Changing a nanobody against a CheY-like chemotaxis protein

The target is a CheY-like chemotaxis protein from Dyella.

Target sequence: MSAESPNADIGDQQPPRPRVLVVEDQDDVRAILCAMLEELGFEVMSAINADVAHALLAAGGRFDLLLTDVNMPGSFDGAQLAFLAREIDPNMMIVVASGRIDEAAGRLPADLSILRKPFGLEELVAVVGNRRHRPDEQASDVVA

Starting nanobody, numbered sequentially along the chain: EVQLVESGGGLVQAGGSLRLSCVASGISLKDRALAWYRQPPGNERDWVATIFRSRTSYADSVKGRFTVSRDNAKNTLYLQMNSLEPEDTATYYCWDYNDDIWGQGTLVTVSS

Every structure and outcome described here is a computational prediction, not a measurement.

The first trial changes the binder's Arg53 to Gly in the CDR2 loop, and predicted affinity falls sharply. Arg53 lies against the target's Glu39 and forms a salt bridge with it, a pairing of opposite charges. Glycine has no side chain to supply either contact, and it also makes the backbone more flexible. Either effect could be responsible, since the variant cannot be placed on the target with confidence. The starting design remains the parent sequence, meaning the best design so far, on which each trial is built and against which it is judged.

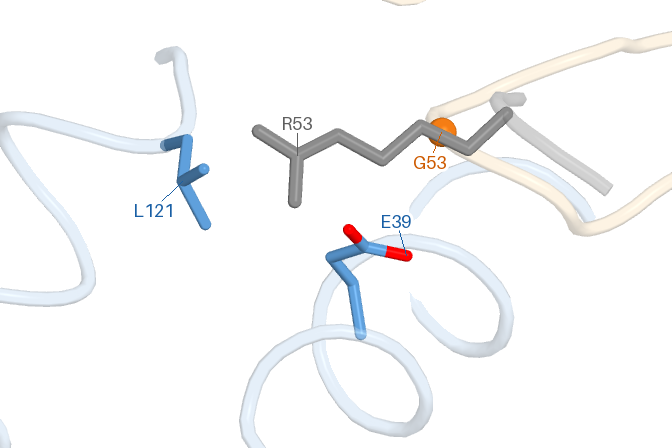
Arg53 to Gly, with the old side chain in gray, the new residue in orange and the target's Glu39 and Leu121 in blue. These views use one predicted model apiece and draw its polar contacts as dashes; only those that persist from model to model count as bonds in the text.

Trial 2 changes Tyr97 to Ser in CDR3, with a large fall in predicted affinity. The tyrosine rests against the target's Ile32 and Phe119 and makes a hydrogen bond to the backbone of Phe119. No reliable complex emerges with serine. It keeps a hydroxyl group, but is probably too short to reach the same backbone or cover those hydrophobic side chains.

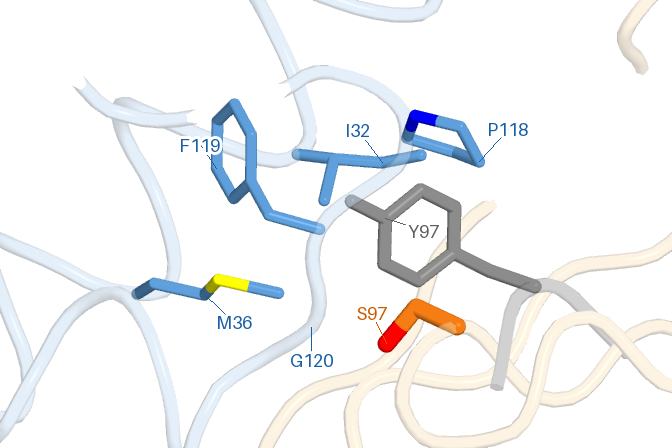
Tyr97 to Ser, beside target residues Ile32, Met36, Pro118, Phe119 and Gly120.

Trial 3 makes three changes in CDR2: Phe52 to Tyr, Arg53 to Thr and Arg55 to Lys. Predicted affinity falls steeply. In the parent sequence, Phe52 sits among the target's Ala35, Met36, Glu39 and Leu121, while Arg55 forms salt bridges with Glu38 and Glu39. The variant brings a hydroxyl to a largely hydrophobic patch, removes the charge at 53 and shortens the charged side chain at 55. Its binding position is uncertain, and the loss cannot be assigned to any one change.

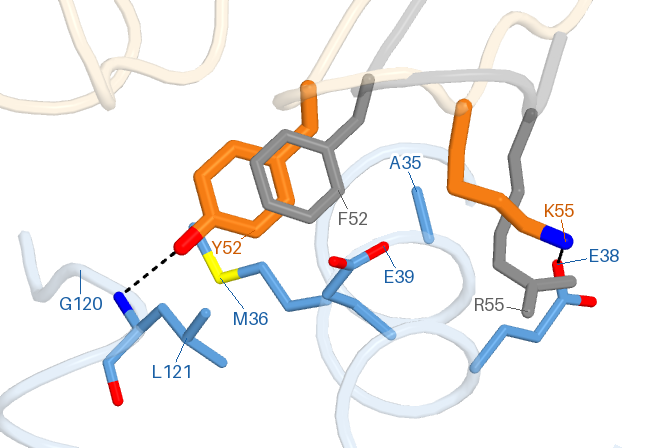
Phe52 to Tyr and Arg55 to Lys, with target residues including Ala35, Met36, Glu38, Glu39 and Leu121.

Trial 4 combines Arg53 to Ser, Ser57 to Leu and Tyr97 to Asp, and predicted affinity falls far below that of the parent sequence. Ser57, in CDR2, only grazes the target's Ala31, but the other two positions have each proved sensitive alone. Aspartate would also put a negative charge where a ring covered the target's Ile32 and Phe119, and burying an unpaired charge is usually costly. The prediction gives no dependable complex, and the effect of Leu57 itself stays unknown.

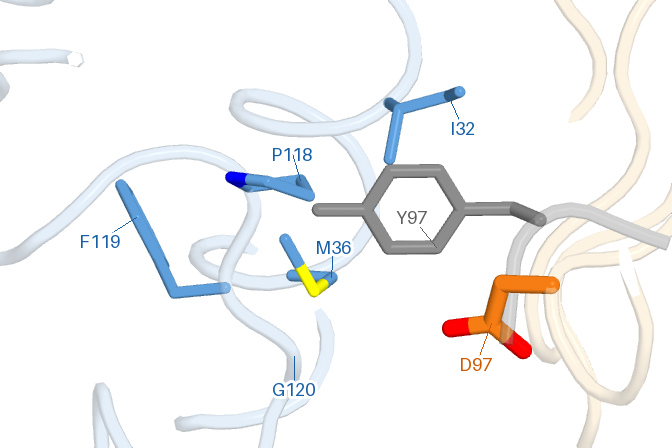
Tyr97 to Asp, with the variant laid onto the parent's pose near target residues Ile32, Met36, Pro118, Phe119 and Gly120.

In trial 5 the change is Arg55 to Asn, and predicted affinity falls. Besides making its salt bridges, Arg55 lies along the target helix at Ala35, Glu38 and Glu39 and donates a hydrogen bond to the backbone of Glu38. Asparagine can form hydrogen bonds too, but it is much shorter and may not span this surface. That is an inference, because the variant's own contacts cannot be read reliably.

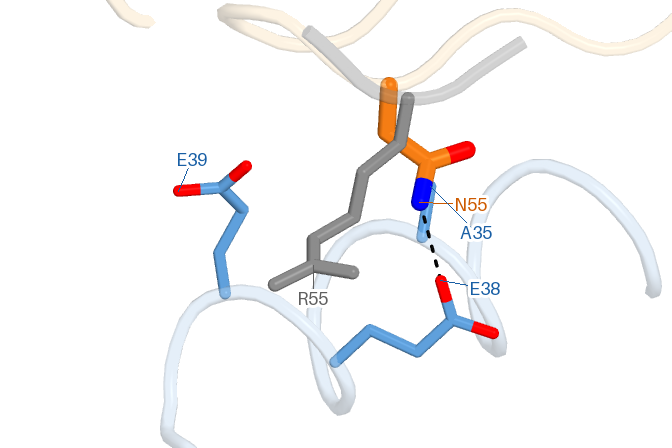
Arg55 to Asn, beside the target's Ala35, Glu38 and Glu39.

Trial 6 changes Ser57 to Thr and leaves predicted affinity about the same. With its extra methyl group, threonine settles against the target's Ala31, which serine only brushes. A closer contact does not always bring a gain, and the parent sequence keeps Ser57.

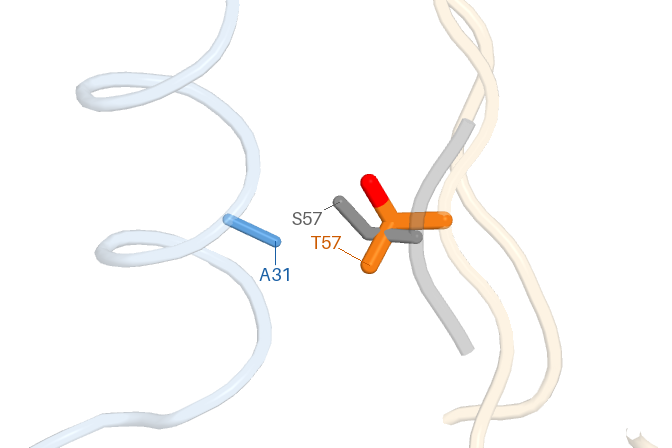
Ser57 to Thr, next to the target's Ala31.

Trial 7 brings together Phe52 to Trp, Arg53 to His and Arg55 to Gly. The fall in predicted affinity is large. Both arginines that pair with the target's glutamates are gone, and a bulkier ring has to fit the patch around its Met36 and Leu121. Lost polar contacts and crowding are both plausible causes, but no well-defined complex is available to distinguish them.

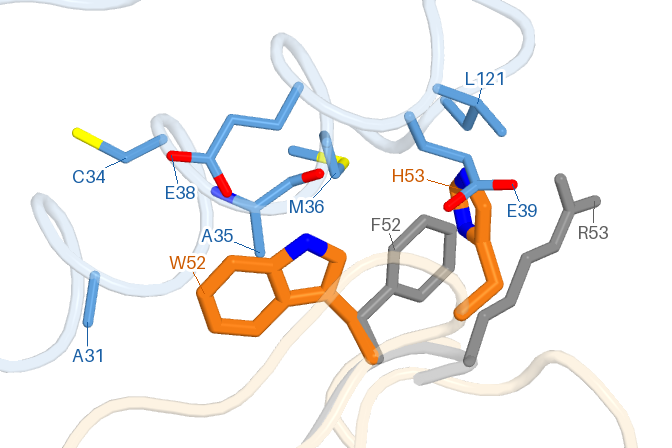
Phe52 to Trp and Arg53 to His, with the variant laid onto the parent's pose near target residues including Ala35, Met36, Glu39 and Leu121.

Trial 8 changes Tyr97 to Trp, and predicted affinity rises. Tryptophan keeps the contact with the target's Ile32 and the hydrogen bond to the backbone of Phe119. It no longer leans on Phe119, and instead reaches Val29, Lys117 and Pro118. The larger ring system, which has its own hydrogen bond donor, appears better suited to spanning the target's helix and the neighbouring loop. Trp97 becomes part of the parent sequence.

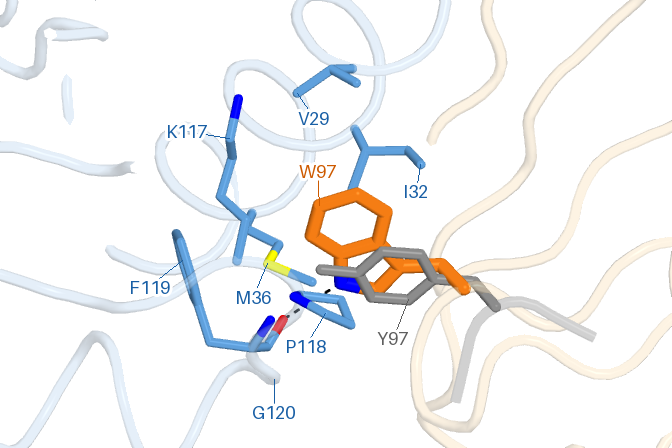
Tyr97 to Trp, among target residues including Val29, Ile32, Lys117, Pro118 and Phe119.

Trial 9 makes the changes Phe52 to Leu, Trp97 to Tyr and Asn98 to Phe, and predicted affinity falls sharply. Going back to tyrosine gives up the gain just made. Leucine puts a smaller side chain against the target helix, and phenylalanine adds bulk in CDR3 where Asn98 lightly touches the target's Pro118 and Gly120. The variant has no clear placement, and the share of each change is unresolved.

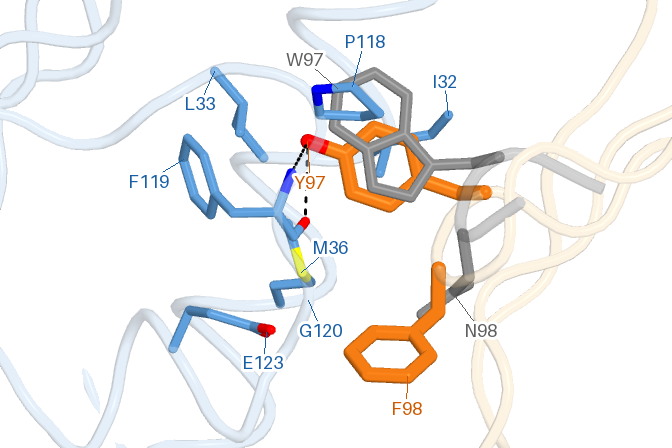
Trp97 to Tyr and Asn98 to Phe, with target residues including Ile32, Pro118, Phe119, Gly120 and Glu123.

Trial 10 changes Arg55 to His, and predicted affinity holds roughly steady. Histidine still lies against the target's Ala35 and Glu38, and hydrogen bonds to Glu38 and Glu39 replace the salt bridges. Since histidine is mostly uncharged at neutral pH, a full positive charge seems unnecessary here. Its ring may offer a reach and shape that asparagine lacks. The parent sequence keeps Arg55.

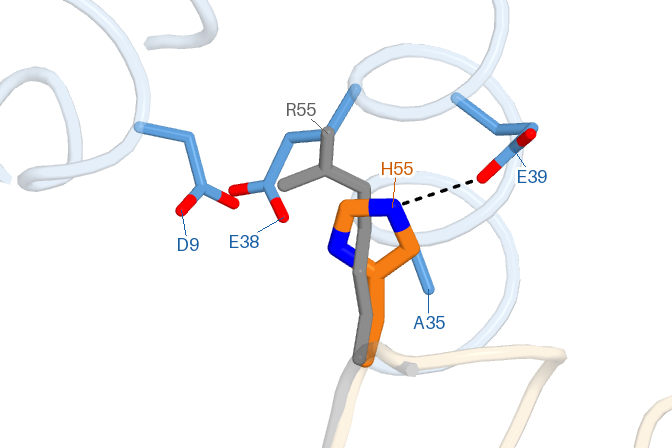
Arg55 to His, with the target's Asp9, Ala35, Glu38 and Glu39.

With Trp97 to Gly in trial 11, predicted affinity falls steeply. The change removes the whole ring system that lies against the target's Val29, Ile32, Lys117 and Pro118, and the binder no longer finds a definite position. Together with the serine result, this suggests that position 97 needs a large side chain to fill the space.

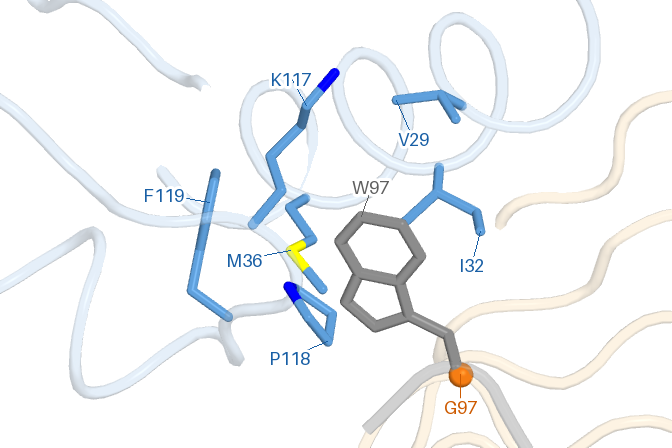
Trp97 to Gly, with the variant laid onto the parent's pose near target residues including Val29, Ile32, Lys117, Pro118 and Phe119.

Trial 12 changes Arg53 to Lys, with predicted affinity essentially unchanged. Lysine stays in contact with the target's Glu39, although the salt bridge is no longer seen. Set beside the glycine result, this suggests that a long, positive side chain near the glutamate matters more than the exact pairing. Arg53 is retained.

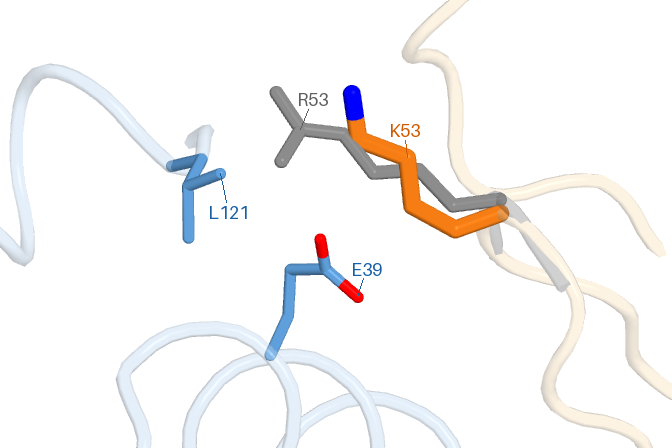
Arg53 to Lys, beside the target's Glu39 and Leu121.

Trial 13 combines Phe52 to Tyr, Ser54 to Phe and Trp95 to Ile. Predicted affinity falls by a wide margin. Trp95, in CDR3, rests on the target's Ile32, and the smaller isoleucine may leave a gap there. Ser54, in CDR2, has no consistent target contact to lose. The new contacts are too uncertain to interpret, and although Tyr52 has now appeared in two large losses, neither isolates it.

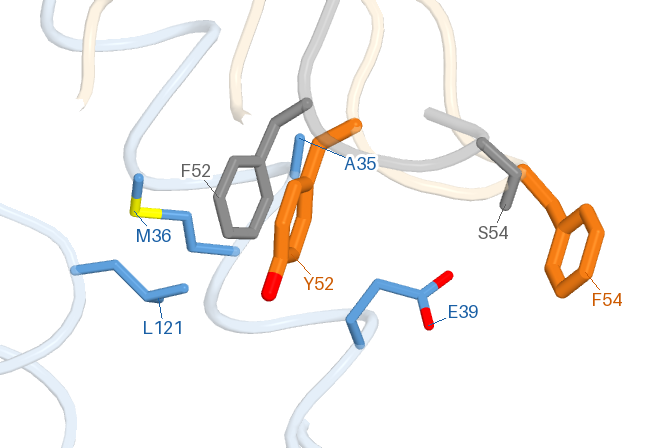
Phe52 to Tyr and Ser54 to Phe, with the target's Ala35, Met36, Glu39 and Leu121.

Trial 14 changes Asn98 to Leu, and predicted affinity rises. Where asparagine only skims the target's Pro118 and Gly120, leucine sits against Phe119. The likely benefit is that a nonpolar side chain now covers an aromatic one, restoring a contact that position 97 gave up on becoming tryptophan. The parent sequence now carries Trp97 and Leu98.

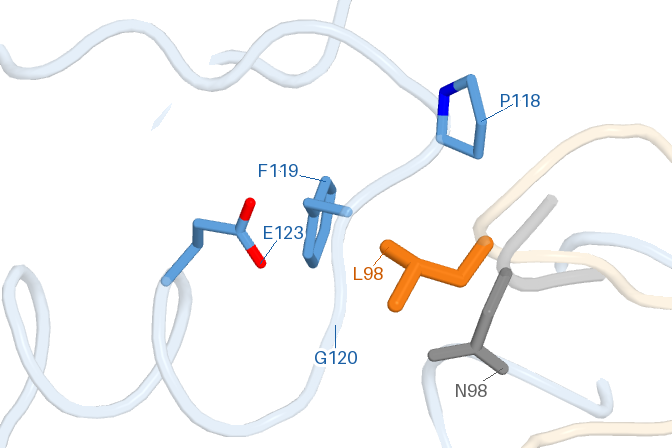
Asn98 to Leu, beside the target's Pro118, Phe119, Gly120 and Glu123.

Trial 15 repeats Arg55 to His on this new parent sequence, and predicted affinity again stays level. Histidine touches the target's Ala35, Glu38 and Glu39 as arginine does, with hydrogen bonds to the glutamates in place of salt bridges. The exchange appears to be an even one, and Arg55 stays.

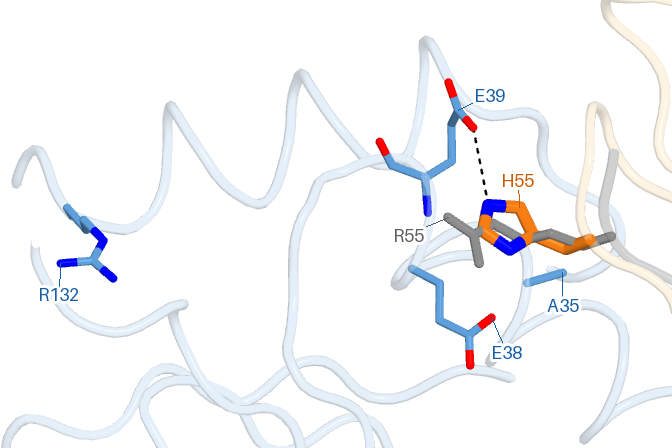
Arg55 to His, with the target's Ala35, Glu38, Glu39 and Arg132.

Trial 16 combines Phe52 to Leu, Arg55 to His and Ser57 to Gly, and predicted affinity rises. Leu52 keeps the hydrophobic contacts with the target's Ala35, Met36 and Leu121 but no longer presses on Glu39. His55 makes hydrogen bonds to both glutamates and adds one to the backbone of Glu39, while Gly57 has no lasting contact with the target. His55 alone made no clear difference, so the gain presumably needs at least one of the other changes. One possibility is that the smaller leucine lets histidine settle closer to the helix. All three changes enter the parent sequence.

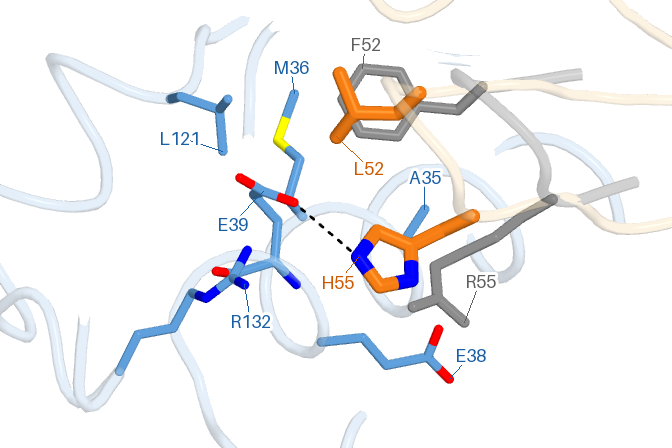
Arg55 to His and Phe52 to Leu, with target residues including Ala35, Met36, Glu38, Glu39 and Leu121.

Trial 17 makes the changes Arg53 to Ser, Ser54 to Pro and Leu98 to Ile, with a steep fall in predicted affinity. Ser53 and Pro54 only graze the target's Glu39, and the salt bridge is gone, whereas Ile98 still meets Phe119. The binder's Ala33, in CDR1, also loses its contact with the target's Ile32, which suggests a shift in how the binder sits. The short side chain at 53 is a likely contributor given trial 1, though proline may also reshape the loop.

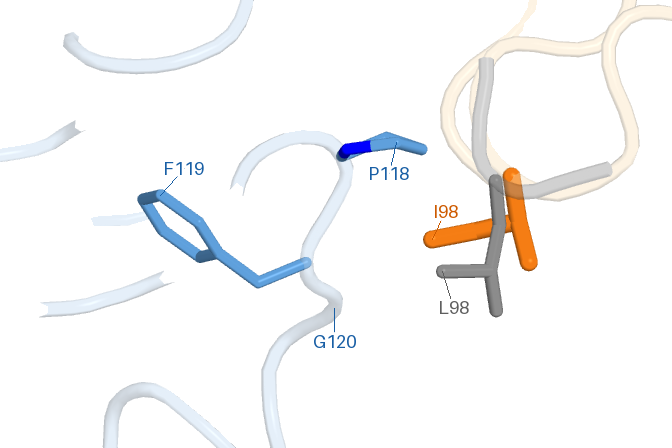
Leu98 to Ile, beside the target's Pro118, Phe119 and Gly120.

Trial 18 changes Leu52 to Asn, and predicted affinity falls sharply. Asparagine touches the target's Ala35 but loses Met36 and Leu121. Elsewhere, the binder's Ala33 leaves the target's Ile32, and His55 loses its hydrogen bond to the target backbone at Glu39. Leucine and asparagine are similar in size, so the likely cause is a polar amide on a hydrophobic patch. Leu52 is kept.

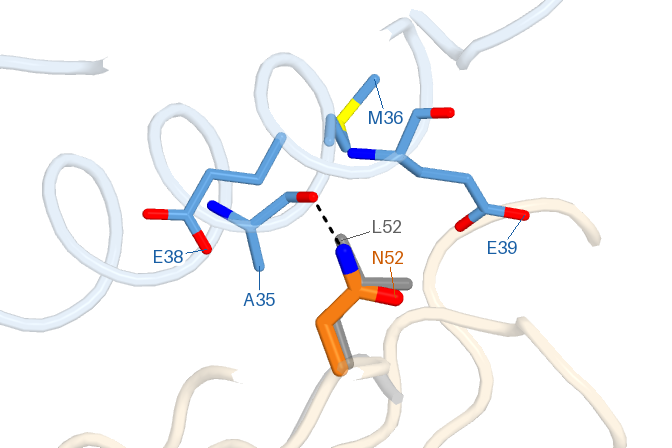
Leu52 to Asn, with the parent binder laid onto the new pose near the target's Ala35, Met36, Glu38 and Glu39.

The best design overall is that of trial 16, which carries Phe52 to Leu, Arg55 to His, Ser57 to Gly, Tyr97 to Trp and Asn98 to Leu. Its predicted affinity is far above that of the starting design, and its interface is modelled with confidence.

Final sequence: EVQLVESGGGLVQAGGSLRLSCVASGISLKDRALAWYRQPPGNERDWVATILRSHTGYADSVKGRFTVSRDNAKNTLYLQMNSLEPEDTATYYCWDWLDDIWGQGTLVTVSS

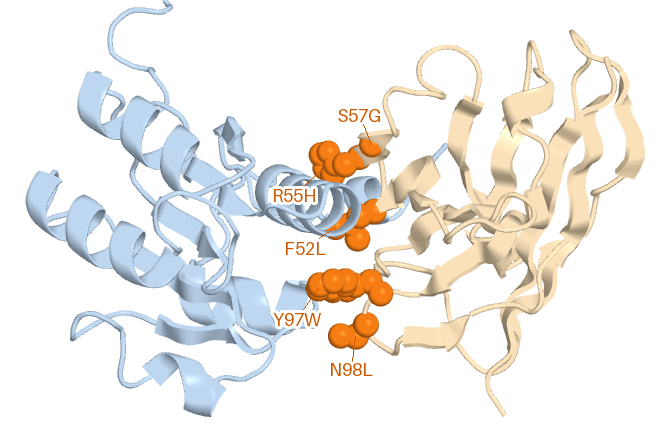
The whole final complex, with the target in pale blue, the binder in pale orange and the side chains that differ from the start as orange spheres.

Against this target, the predictions favor a binder that covers the helical surface from Asp27 to Glu39 and reaches the loop from Lys117 to Phe119. At one end, the binder's framework residue Tyr37 makes a hydrogen bond to the target's Asp28, and its Trp47 lies on Asp27, Asp28 and Ala31. In the middle, the binder's Ala33, Thr50, Trp95 and Trp97 gather around the target's Ile32. Of these binder positions only 97 is varied alone, so the case for the others rests mainly on their modelled contacts.

In CDR3, the predictions favor a large aromatic side chain at 97 that can donate a hydrogen bond to the target's loop backbone, with tryptophan ahead of tyrosine, and a hydrophobic leucine at 98 against the target's Phe119. In CDR2, they favor a nonpolar side chain at 52 for the target's Ala35, Met36 and Leu121, a long positive one at 53 beside Glu39, and arginine or histidine at 55 to engage Glu38 and Glu39. Position 57 accepts small residues. The changes to avoid, as far as predicted affinity shows, are small side chains at 53 or 97 and asparagine at 52 or 55.